# Redesigning a nanobody against a DUF433 protein

A cysteine lies in a short strand near the end of this target, just after two isoleucines. The strand offers a binder both greasy side chains to pack against and a backbone edge to pair with. It belongs to a DUF433 domain-containing protein from the Terrabacteria group, and the binder was a nanobody. Every structure and binding outcome here was computed, not measured.

Target sequence: MPLPWIEKSQPEWNFLVSRPHKWRKQLYIKGTKIPASTVWSGTRTNKLTPEEAAENWDIPLKAVLEAIKYCEQNRDLLKMEALEERHLLEAAGIICEPEDSH

Starting nanobody: EVQLVESGGGLVQAGGFLRLSCELRGSTRIFKYMAWFRQAPGKEREFVAGMDSGGTTYEFVKGRFTISRDNAKSTVYLQMSSLKPEDTAIYFCARLDYDGSLLDPDDYDYWGRGTQVTVSS

Co-folded model of the target and the binder:
């Protein structure tokens, strides 16, 4: 038998699970590789309604709503994960610059 | 559904310039990263440059390559300058939609077929 994908249920979340990752600790949308923060920040950045977000990522509306609630409750974790990713890129010699578009 | 089509490769003299294009076809789904990777014979694919859906670019400090896009044409570009023979490789456009590291080719969800760049001395 191949090793299964390991989701670990969380008692307080119906649509969020933990998954193994090198350094992320945040929860993921159940049955997917989508981190909760991807839904939360992508929805805000692209000004999507929750219904539009559910369509964009092909996930239940209730999963979107849980992801938003979870991310609002865990802002410090998400900030630290974003800083860790940036730090890893800078250590590899990568510079991050906003697009200069008009 | 999602297709990435590279073009613009070819033979160029050392010190020259080249612009690669990657046309995105299919899904309007929001992506996490678009990136260029390259693979020289006998080597693993390595990150060249990338960008996120918000337009932030990810390029090597003091690098010779810059990434840009034209949203009207759904196209991402790699501008290559001061080319050297060691830049000879197949250049791939790739797209990461879900979770993954910008720099890890194994995390990318969609790949183009690649375009050959050959730099002669």
């Amino acid at each position: 038998m191949p090793l299964p994908w390991i989701e670990k249920s969380q008692p307080e979340w119906n649509f969020l699970v933990s998954r193994p990752h090198k350094w992320r600790k945040q929860l993921y949308i159940k049955g997917t590789k989508i981190p909760a923060s991807t839904v939360w920040s992508g929805t805000r950045t692209n000004k999507l309604t929750p219904e539009e977000a559910a369509e964009n990522w092909d996930i239940p509306l209730k999963a979107v709503l849980e992801a938003i609630k979870y991310c609002e409750q865990n802002r410090d974790l998400l900030k630290m994960e974003a800083l860790e990713e940036r730090h890893l890129l800078e250590a590899a010699g990568i510079i991050c610059e906003p697009e200069d578009s008009h | 559904e999602v297709q990435l089509v590279e073009s613009g490769g070819g033979l160029v003299q050392a010190g020259g310039f080249l612009r690669l294009s990657c046309e995105l076809r299919g899904s309007t789904r929001i992506f996490k990263y678009m990136a260029w990777f390259r693979q020289a014979p006998g080597k693993e694919r390595e990150f060249v440059a990338g960008m996120d859906s918000g337009g932030t670019t990810y390029e090597f400090v003091k690098g010779r390559f810059t990434i840009s896009r034209d949203n009207a044409k759904s196209t991402v570009y790699l501008q290559m300058s001061s080319l050297k023979p060691e830049d000879t490789a197949i250049y791939f456009c790739a797209r990461l939609d879900y979770d993954g590291s910008l720099l890890d080719p194994d995390d990318y969800d969609y790949w183009g077929r690649g375009t050959q760049v050959t730099v002669s001395s």

Numbering runs sequentially along each chain rather than following an antibody scheme. In the starting model, the binder's CDR2 and neighboring framework lay along target residues 93 to 99. CDR1 reached target Asn56, while CDR3 met target Arg24 and Leu89. All swaps were in the binder, and each mutant was made from the current lead, initially the starting design.

## K32I/Y98F/L103G

Binder Lys32 formed a salt bridge with target Glu85 but sat near the like-charged Arg24. Tyr98 packed on target Ile34, and Leu103 on target Leu89 and Ile94.

With these swaps, the binder was predicted to hold the target more loosely. Ile32 met target Thr38 and Phe98 added target Lys33, but Gly103 hardly reached the leucine's old partners. Losing both a salt bridge and hydrophobic cover may have outweighed the gains.

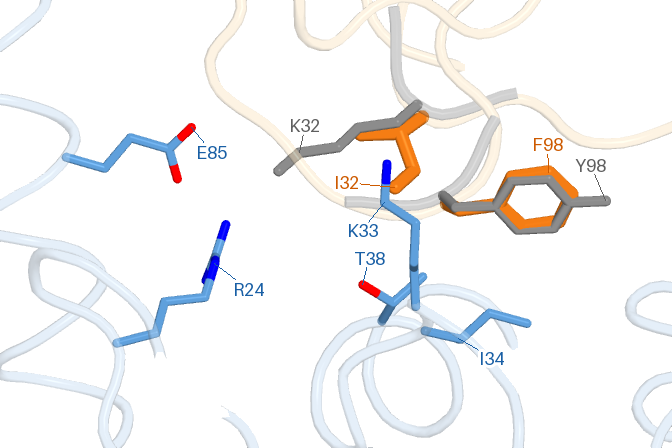
Y98F and K32I near target Arg24, Ile34 and Glu85, with old side chains gray, new ones orange and target residues blue. These views use one predicted model apiece and draw its polar contacts as dashes; some don't hold up in repeat predictions, and the text doesn't count them.

## F31Y/G55H/Y98D

Binder Phe31 had no consistent partner, Gly55 paired its backbone with target Glu99, and Tyr98 rested on target Ile34.

Modelled in complex, this mutant seemed a stronger binder and became the current lead. Tyr31 still lacked a partner, His55 and Asp98 kept the old contacts, and binder Ile30 gained packing on target Trp57. These small changes do little to explain the improvement.

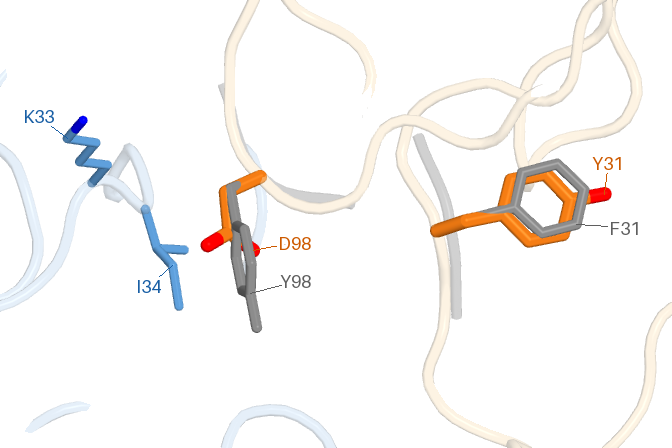
Y98D and F31Y, with target Lys33 and Ile34.

## I30T/G54S/L103F

Binder Ile30 packed on target Asn46, Asn56 and Trp57. Gly54 grazed target Thr45, and Leu103 covered target Leu89 and Ile94.

This mutant performed worse than the current lead in the prediction. Thr30 added a hydrogen bond to target Asn56 but gave up the packing, Ser54 made only glancing contact, and Phe103 extended to target Ala92. The new polar bond may have been a poor trade for the buried surface.

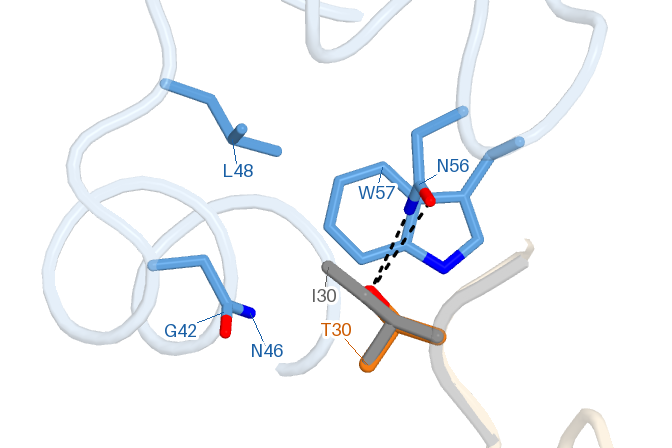
I30T beside target Asn46, Asn56 and Trp57.

## H55G/D98Y/D99G

Binder His55 paired with the target Glu99 backbone, and Asp98 touched target Ile34. Asp99 formed a salt bridge with target Arg24, hydrogen-bonded to Tyr28 and packed on Pro35.

Computed binding was worse than the current lead's. Gly55 kept the backbone bond and Tyr98 spread onto target Lys33 and Trp57, but Gly99 lost the aspartate's polar bonds. That loss is a plausible cause, although the other two swaps also undid part of the earlier successful mutant.

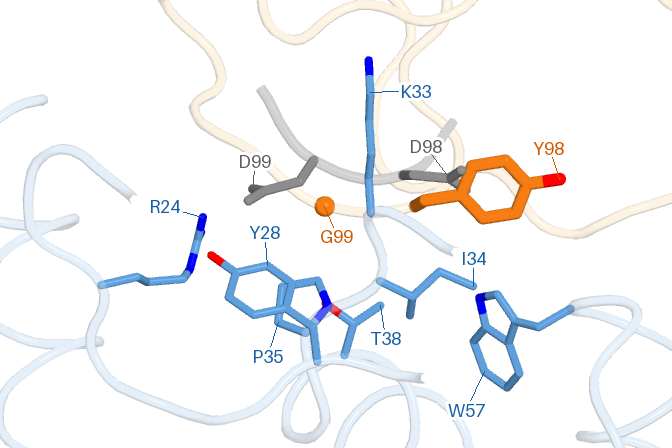
D99G and D98Y among target Arg24, Tyr28, Lys33 and Trp57.

## G54K/D99S/L103F

Binder Gly54 skimmed target Thr45, Asp99 held target Arg24 and Tyr28, and Leu103 lay on target Leu89 and Ile94.

Predicted affinity fell sharply, and no reliable bound arrangement emerged. Serine cannot replace the aspartate's charge, and lysine may have been too long for position 54.

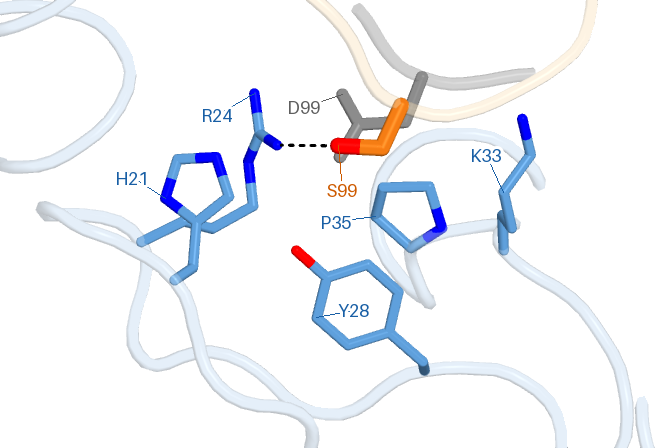
D99S near target Arg24, Tyr28 and Pro35.

## Y33F/D52N/L96K

Binder Tyr33 hydrogen-bonded to target Glu85, while Asp52 and Leu96 had no regular contact.

With these swaps, modelled binding appeared enhanced, and the mutant became the current lead. None of the new residues touched the target consistently. However, binder Arg29 gained a salt bridge to target Glu55 and packing on Asp58, while binder Ile30 lost its packing. The benefit may have been indirect, through a repositioned CDR1 or a more positive binder facing an acidic surface.

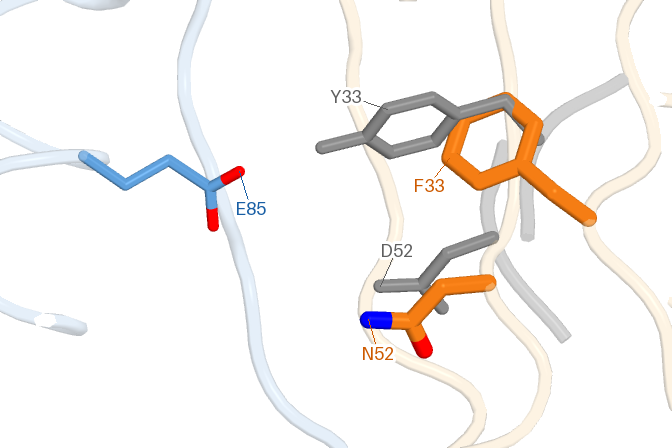
Y33F and D52N, with target Glu85.

## I30H/Y58I/D97K

Binder Ile30 bonded to target Asn56 through its backbone, Tyr58 packed on target Leu89 and Cys96, and Asp97 brushed target Ile34.

Once these swaps were made, the binder was expected to bind far more loosely, and its placement became uncertain. Isoleucine may have failed to cover the surface under the tyrosine, though either other swap could have contributed.

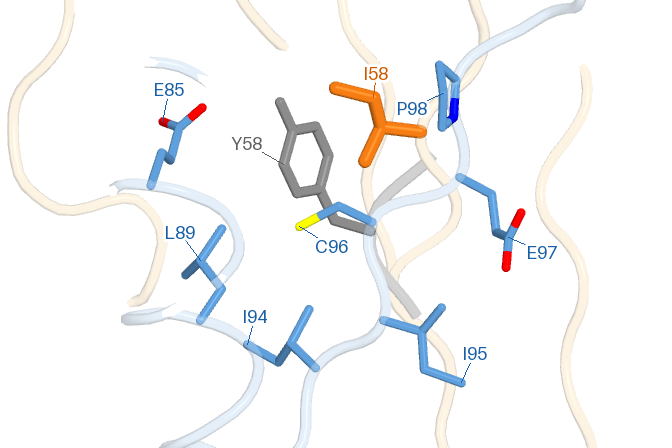
Y58I laid onto the earlier design's pose, near target Leu89 and Cys96.

## I30L/Y31F/G100Y

Binder Ile30 made its backbone bond to target Asn56. Tyr31, in this lead, packed on target Asn46, Leu48 and Asn56, while Gly100 had no steady partner.

The modelled mutant seemed a much weaker binder. Phe31 kept the tyrosine's contacts and Tyr100 reached target His21, but Leu30 disengaged. Binder Arg29 also lost its salt bridges to target Glu55 and Asp58, suggesting that CDR1 had been unsettled.

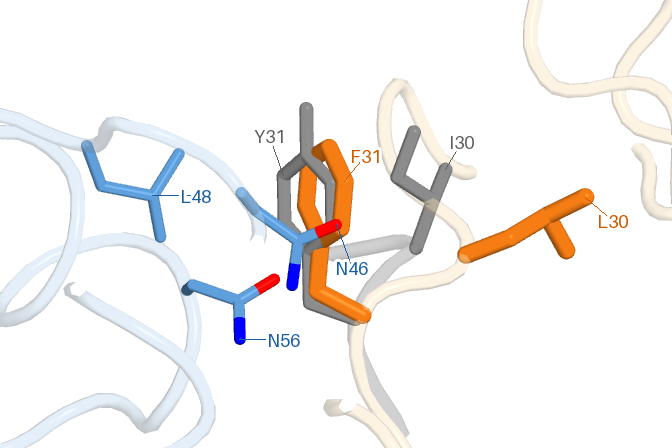
Y31F and I30L beside target Asn46, Leu48 and Asn56.

## E59L/D98Y/D99Y

Binder Glu59 paired with the target Ile95 backbone, and Asp98 packed on target Lys33. Asp99 held target Arg24, Tyr28, Pro35 and the Lys33 backbone.

This mutant was predicted to perform far worse than the current lead. Leu59 and Tyr98 preserved the old contacts. Tyr99 hydrogen-bonded to target His21 and Arg24, but the salt bridge was gone, as was binder Val61's bond to target Gly93. A bulky neutral ring was probably a poor substitute for the compact carboxylate.

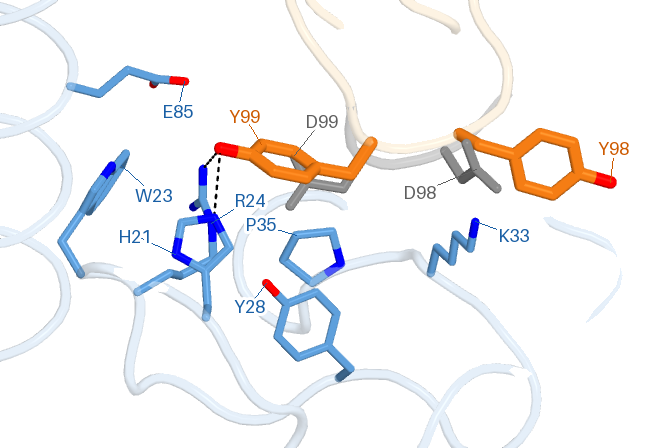
D99Y and D98Y near target His21, Arg24, Tyr28 and Lys33.

## I30N/S53H/D98A

The backbones of binder Ile30 and Ser53 bonded to target Asn56 and Asn46 respectively, and Asp98 leaned on target Lys33.

Binding was computed to be far worse than the current lead's. Asn30 bonded to target Asn46 and Trp57 instead, His53 only skimmed the nearby helix, and Ala98 stayed on target Lys33. Losing both original backbone bonds, along with binder Arg29's salt bridge to target Glu55, may explain the drop.

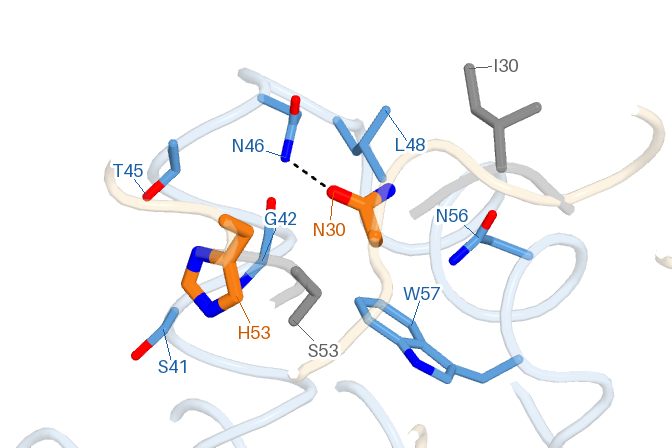
S53H and I30N around target Thr45, Asn46, Asn56 and Trp57.

## S53N/T56D/D99G

Binder Ser53 bonded to target Asn46, Thr56 packed on target Cys96 and Pro98, and Asp99 gripped target Arg24 and Tyr28.

Much of the predicted affinity was lost, with no trustworthy pose. Besides removing the salt bridge, the swaps likely put a negative charge against a nonpolar patch bordered by target glutamates.

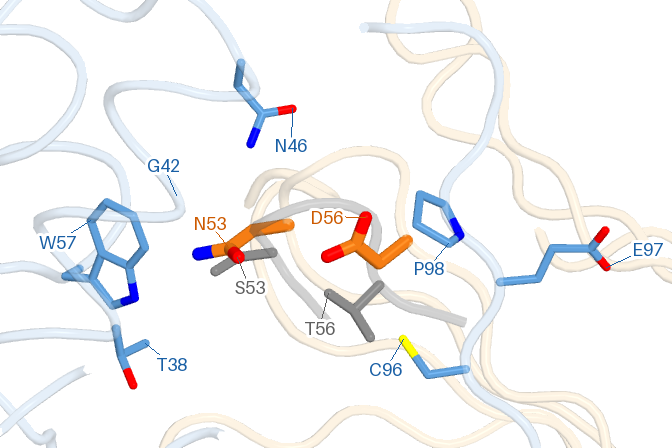
S53N and T56D, with target Asn46, Cys96 and Pro98.

## G54Y/H55F/Y58T

Binder Gly54 lay lightly against the target helix around Ser41. His55 now hydrogen-bonded to target Asn46 and Glu99, and Tyr58 covered target Leu89 and Cys96.

Modelled binding appeared greatly diminished, and the complex could not be placed with confidence. Each swap had a possible cost: crowding at 54, no side-chain hydrogen bonding at 55, and less cover at 58.

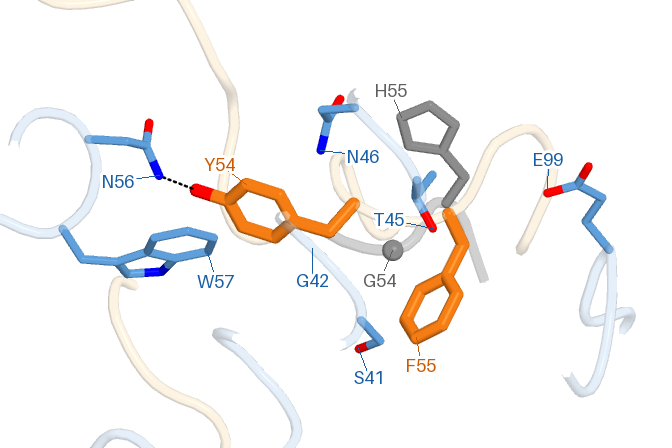
H55F and G54Y near target Ser41, Thr45, Asn46 and Glu99.

## R29G/Y31D/L102E

Binder Arg29 formed salt bridges with target Glu55 and Asp58. Tyr31 packed on target Asn46, Leu48 and Asn56, and Leu102 on target Leu89.

The mutant was predicted to bind far more loosely and found no convincing pose. It had shed a complementary charge and put acids in two packing positions, all plausibly harmful.

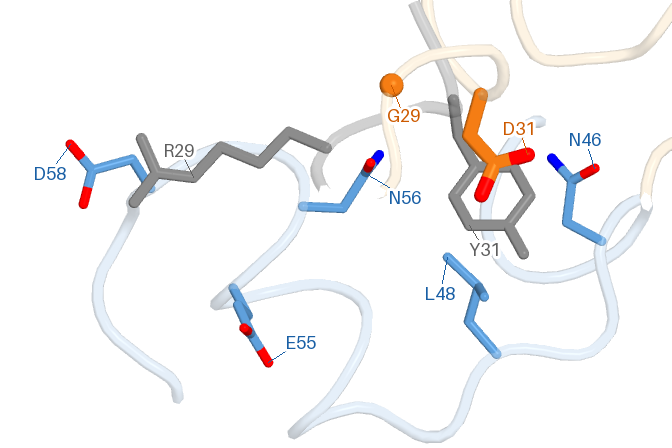
Y31D and R29G, with target Leu48, Glu55, Asn56 and Asp58.

## Y31F/Y58F/D98N

Binder Tyr31 sat against target Asn46, Leu48 and Asn56, Tyr58 against target Leu89 and Cys96, and Asp98 against target Lys33.

In the model, this seemed a much weaker binder, with no dependable pose. The known contacts do not explain such a large effect from conservative swaps, though the tyrosine hydroxyls may have mattered.

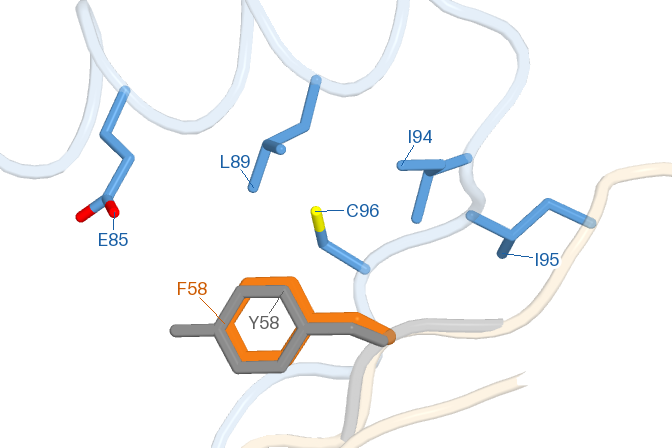
Y58F near target Glu85, Leu89 and Cys96.

## G54A/E59M/D98H

Binder Gly54 only just reached target Ser41, Gly42, Thr45 and Glu99. Glu59 paired with the target Ile95 backbone, and Asp98 packed on target Lys33.

This mutant outperformed the current lead in the prediction and replaced it. Ala54 packed on target Ser41, Met59 and His98 kept the old contacts, and binder Lys32 gained a bond to the target Asn56 backbone. The methyl may have filled a small gap, and removing two acids may have suited this acidic target.

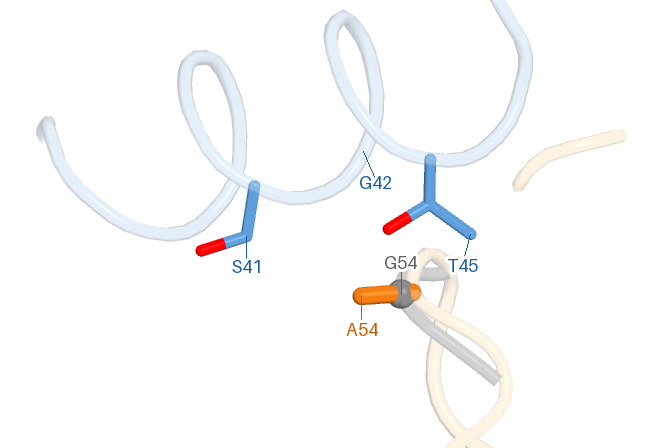
G54A beside target Ser41, Gly42 and Thr45.

## T28H/Y31Q/T56M

Binder Thr28 grazed target Glu55, Tyr31 packed on target Asn46, Leu48 and Asn56, and Thr56 on target Cys96 and Pro98.

Predicted binding was far worse than the current lead's. His28 made no lasting contact, Gln31 lost packing on target Leu48 and Asn56, and Met56 shifted from target Cys96 to Glu97. Binder Arg29 also released target Asp58. The flexible replacements probably fitted less snugly.

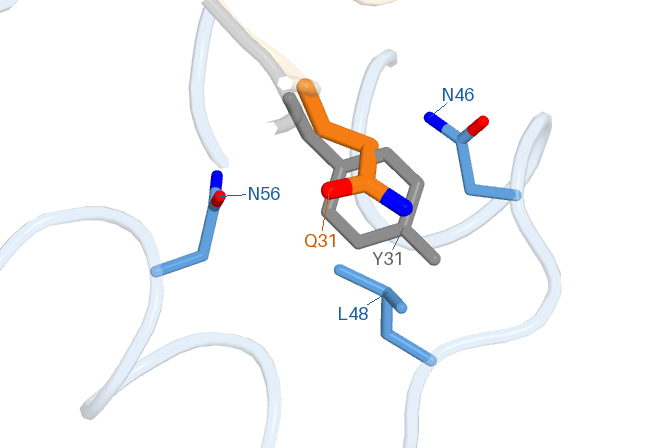
Y31Q with target Asn46, Leu48 and Asn56.

## A54T/T57M/D97V

Binder Ala54 packed on target Ser41, and Asp97 brushed target Ile34. Thr57 bonded to the target Glu97 backbone through both backbone and side chain.

Computed affinity dropped steeply. Thr54 added target Thr45, Val97 remained peripheral, and Met57 gained packing but lost the hydroxyl's bond. Binder Arg29 and Ile30 also lost bonds to target Glu55 and Asn56, so the added bulk may have nudged CDR1 out of place.

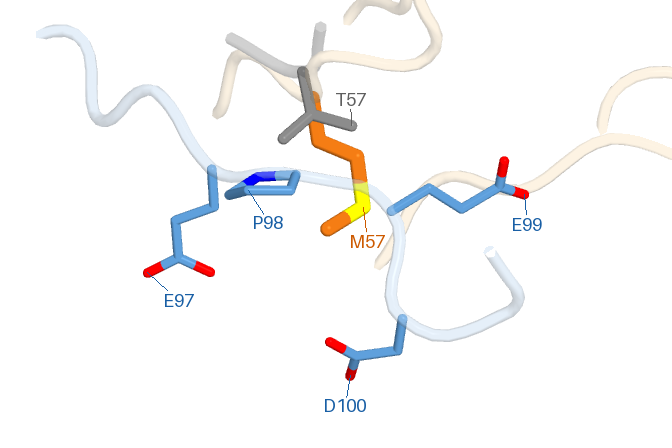
T57M along target Glu97, Pro98 and Glu99.

## Y31F/H55G/L103T

Binder Tyr31 packed on target Asn46, Leu48 and Asn56, His55 bonded to target Asn46 and Glu99, and Leu103 rested on target Ile94.

With these swaps, predicted binding appeared diminished. Phe31 retained the contacts, but Gly55 and Thr103 made only faint ones, and binder Arg29 lost its salt bridge to target Glu55. New bonds from binder Thr28 and Arg69 apparently did not compensate.

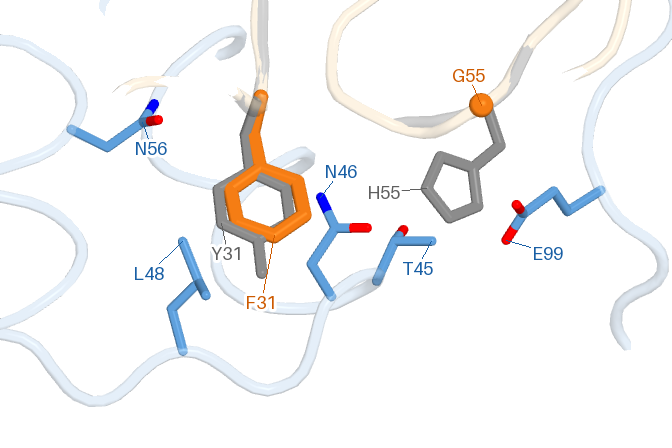
Y31F and H55G near target Asn46, Leu48, Asn56 and Glu99.

## T28I/A54Y/Y58L

Binder Thr28 skimmed target Glu55, Ala54 touched target Ser41, and Tyr58 lay on target Leu89 and Cys96.

The mutant was expected to bind far more loosely, and its pose was unresolved. A ring at 54 may have crowded the target helix, while leucine may have underfilled the space at 58.

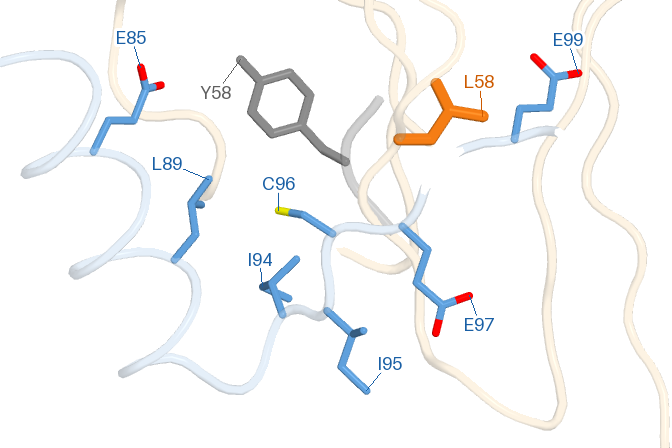
Y58L near target Leu89, Ile94 and Cys96.

## The overall best design

The best design came from G54A/E59M/D98H and differed from the start by F31Y/Y33F/D52N/G54A/G55H/E59M/L96K/Y98H. It was predicted to bind far better than the starting nanobody, with a confidently modelled interface.

Final nanobody: EVQLVESGGGLVQAGGFLRLSCELRGSTRIYKFMAWFRQAPGKEREFVAGMNSAHTTYMFVKGRFTISRDNAKSTVYLQMSSLKPEDTAIYFCARKDHDGSLLDPDDYDYWGRGTQVTVSS

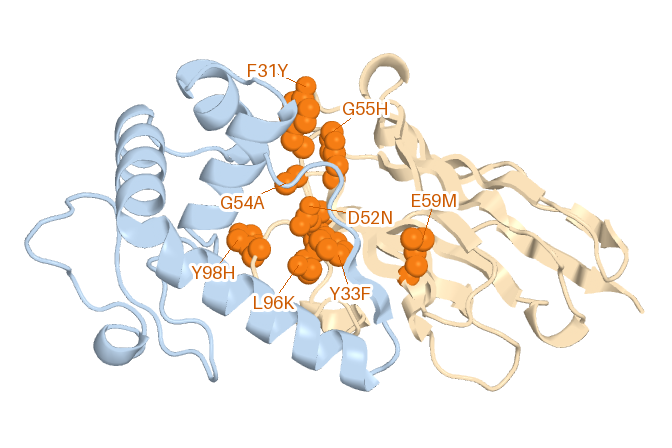
The whole final complex, target pale blue and binder pale orange, with side chains that differ from the start as orange spheres.

## What this target wants

Swaps always came in threes, so single-position preferences remain inferences.

The predictions favor backbone pairing from binder residues 57, 59 and 61 to target Glu97, Ile95 and Gly93, with threonine at 57 adding its hydroxyl. Around that strand, they favor binder Thr56 and Tyr58 over target Cys96, and Phe47, Phe60, Leu102 and Leu103 over target Ile94 and Leu89. Every mutant that replaced Tyr58 lost its reliable pose.

They also favor two charged anchors: binder Arg29 against target Glu55 and Asp58, and binder Asp99 against target Arg24, with a hydrogen bond to target Tyr28. Near target Asn46 and Asn56, they favor binder Ile30, Tyr31 and a small Ser53, followed by Ala54 against the helix and a hydrogen-bonding His55. Position 98 looked more adaptable, with both aspartate and histidine appearing in leads.

The predictions argue against bulk at 53 or 54, acids at packing positions 31, 56 and 102, trimming Leu103, and giving up either charged anchor.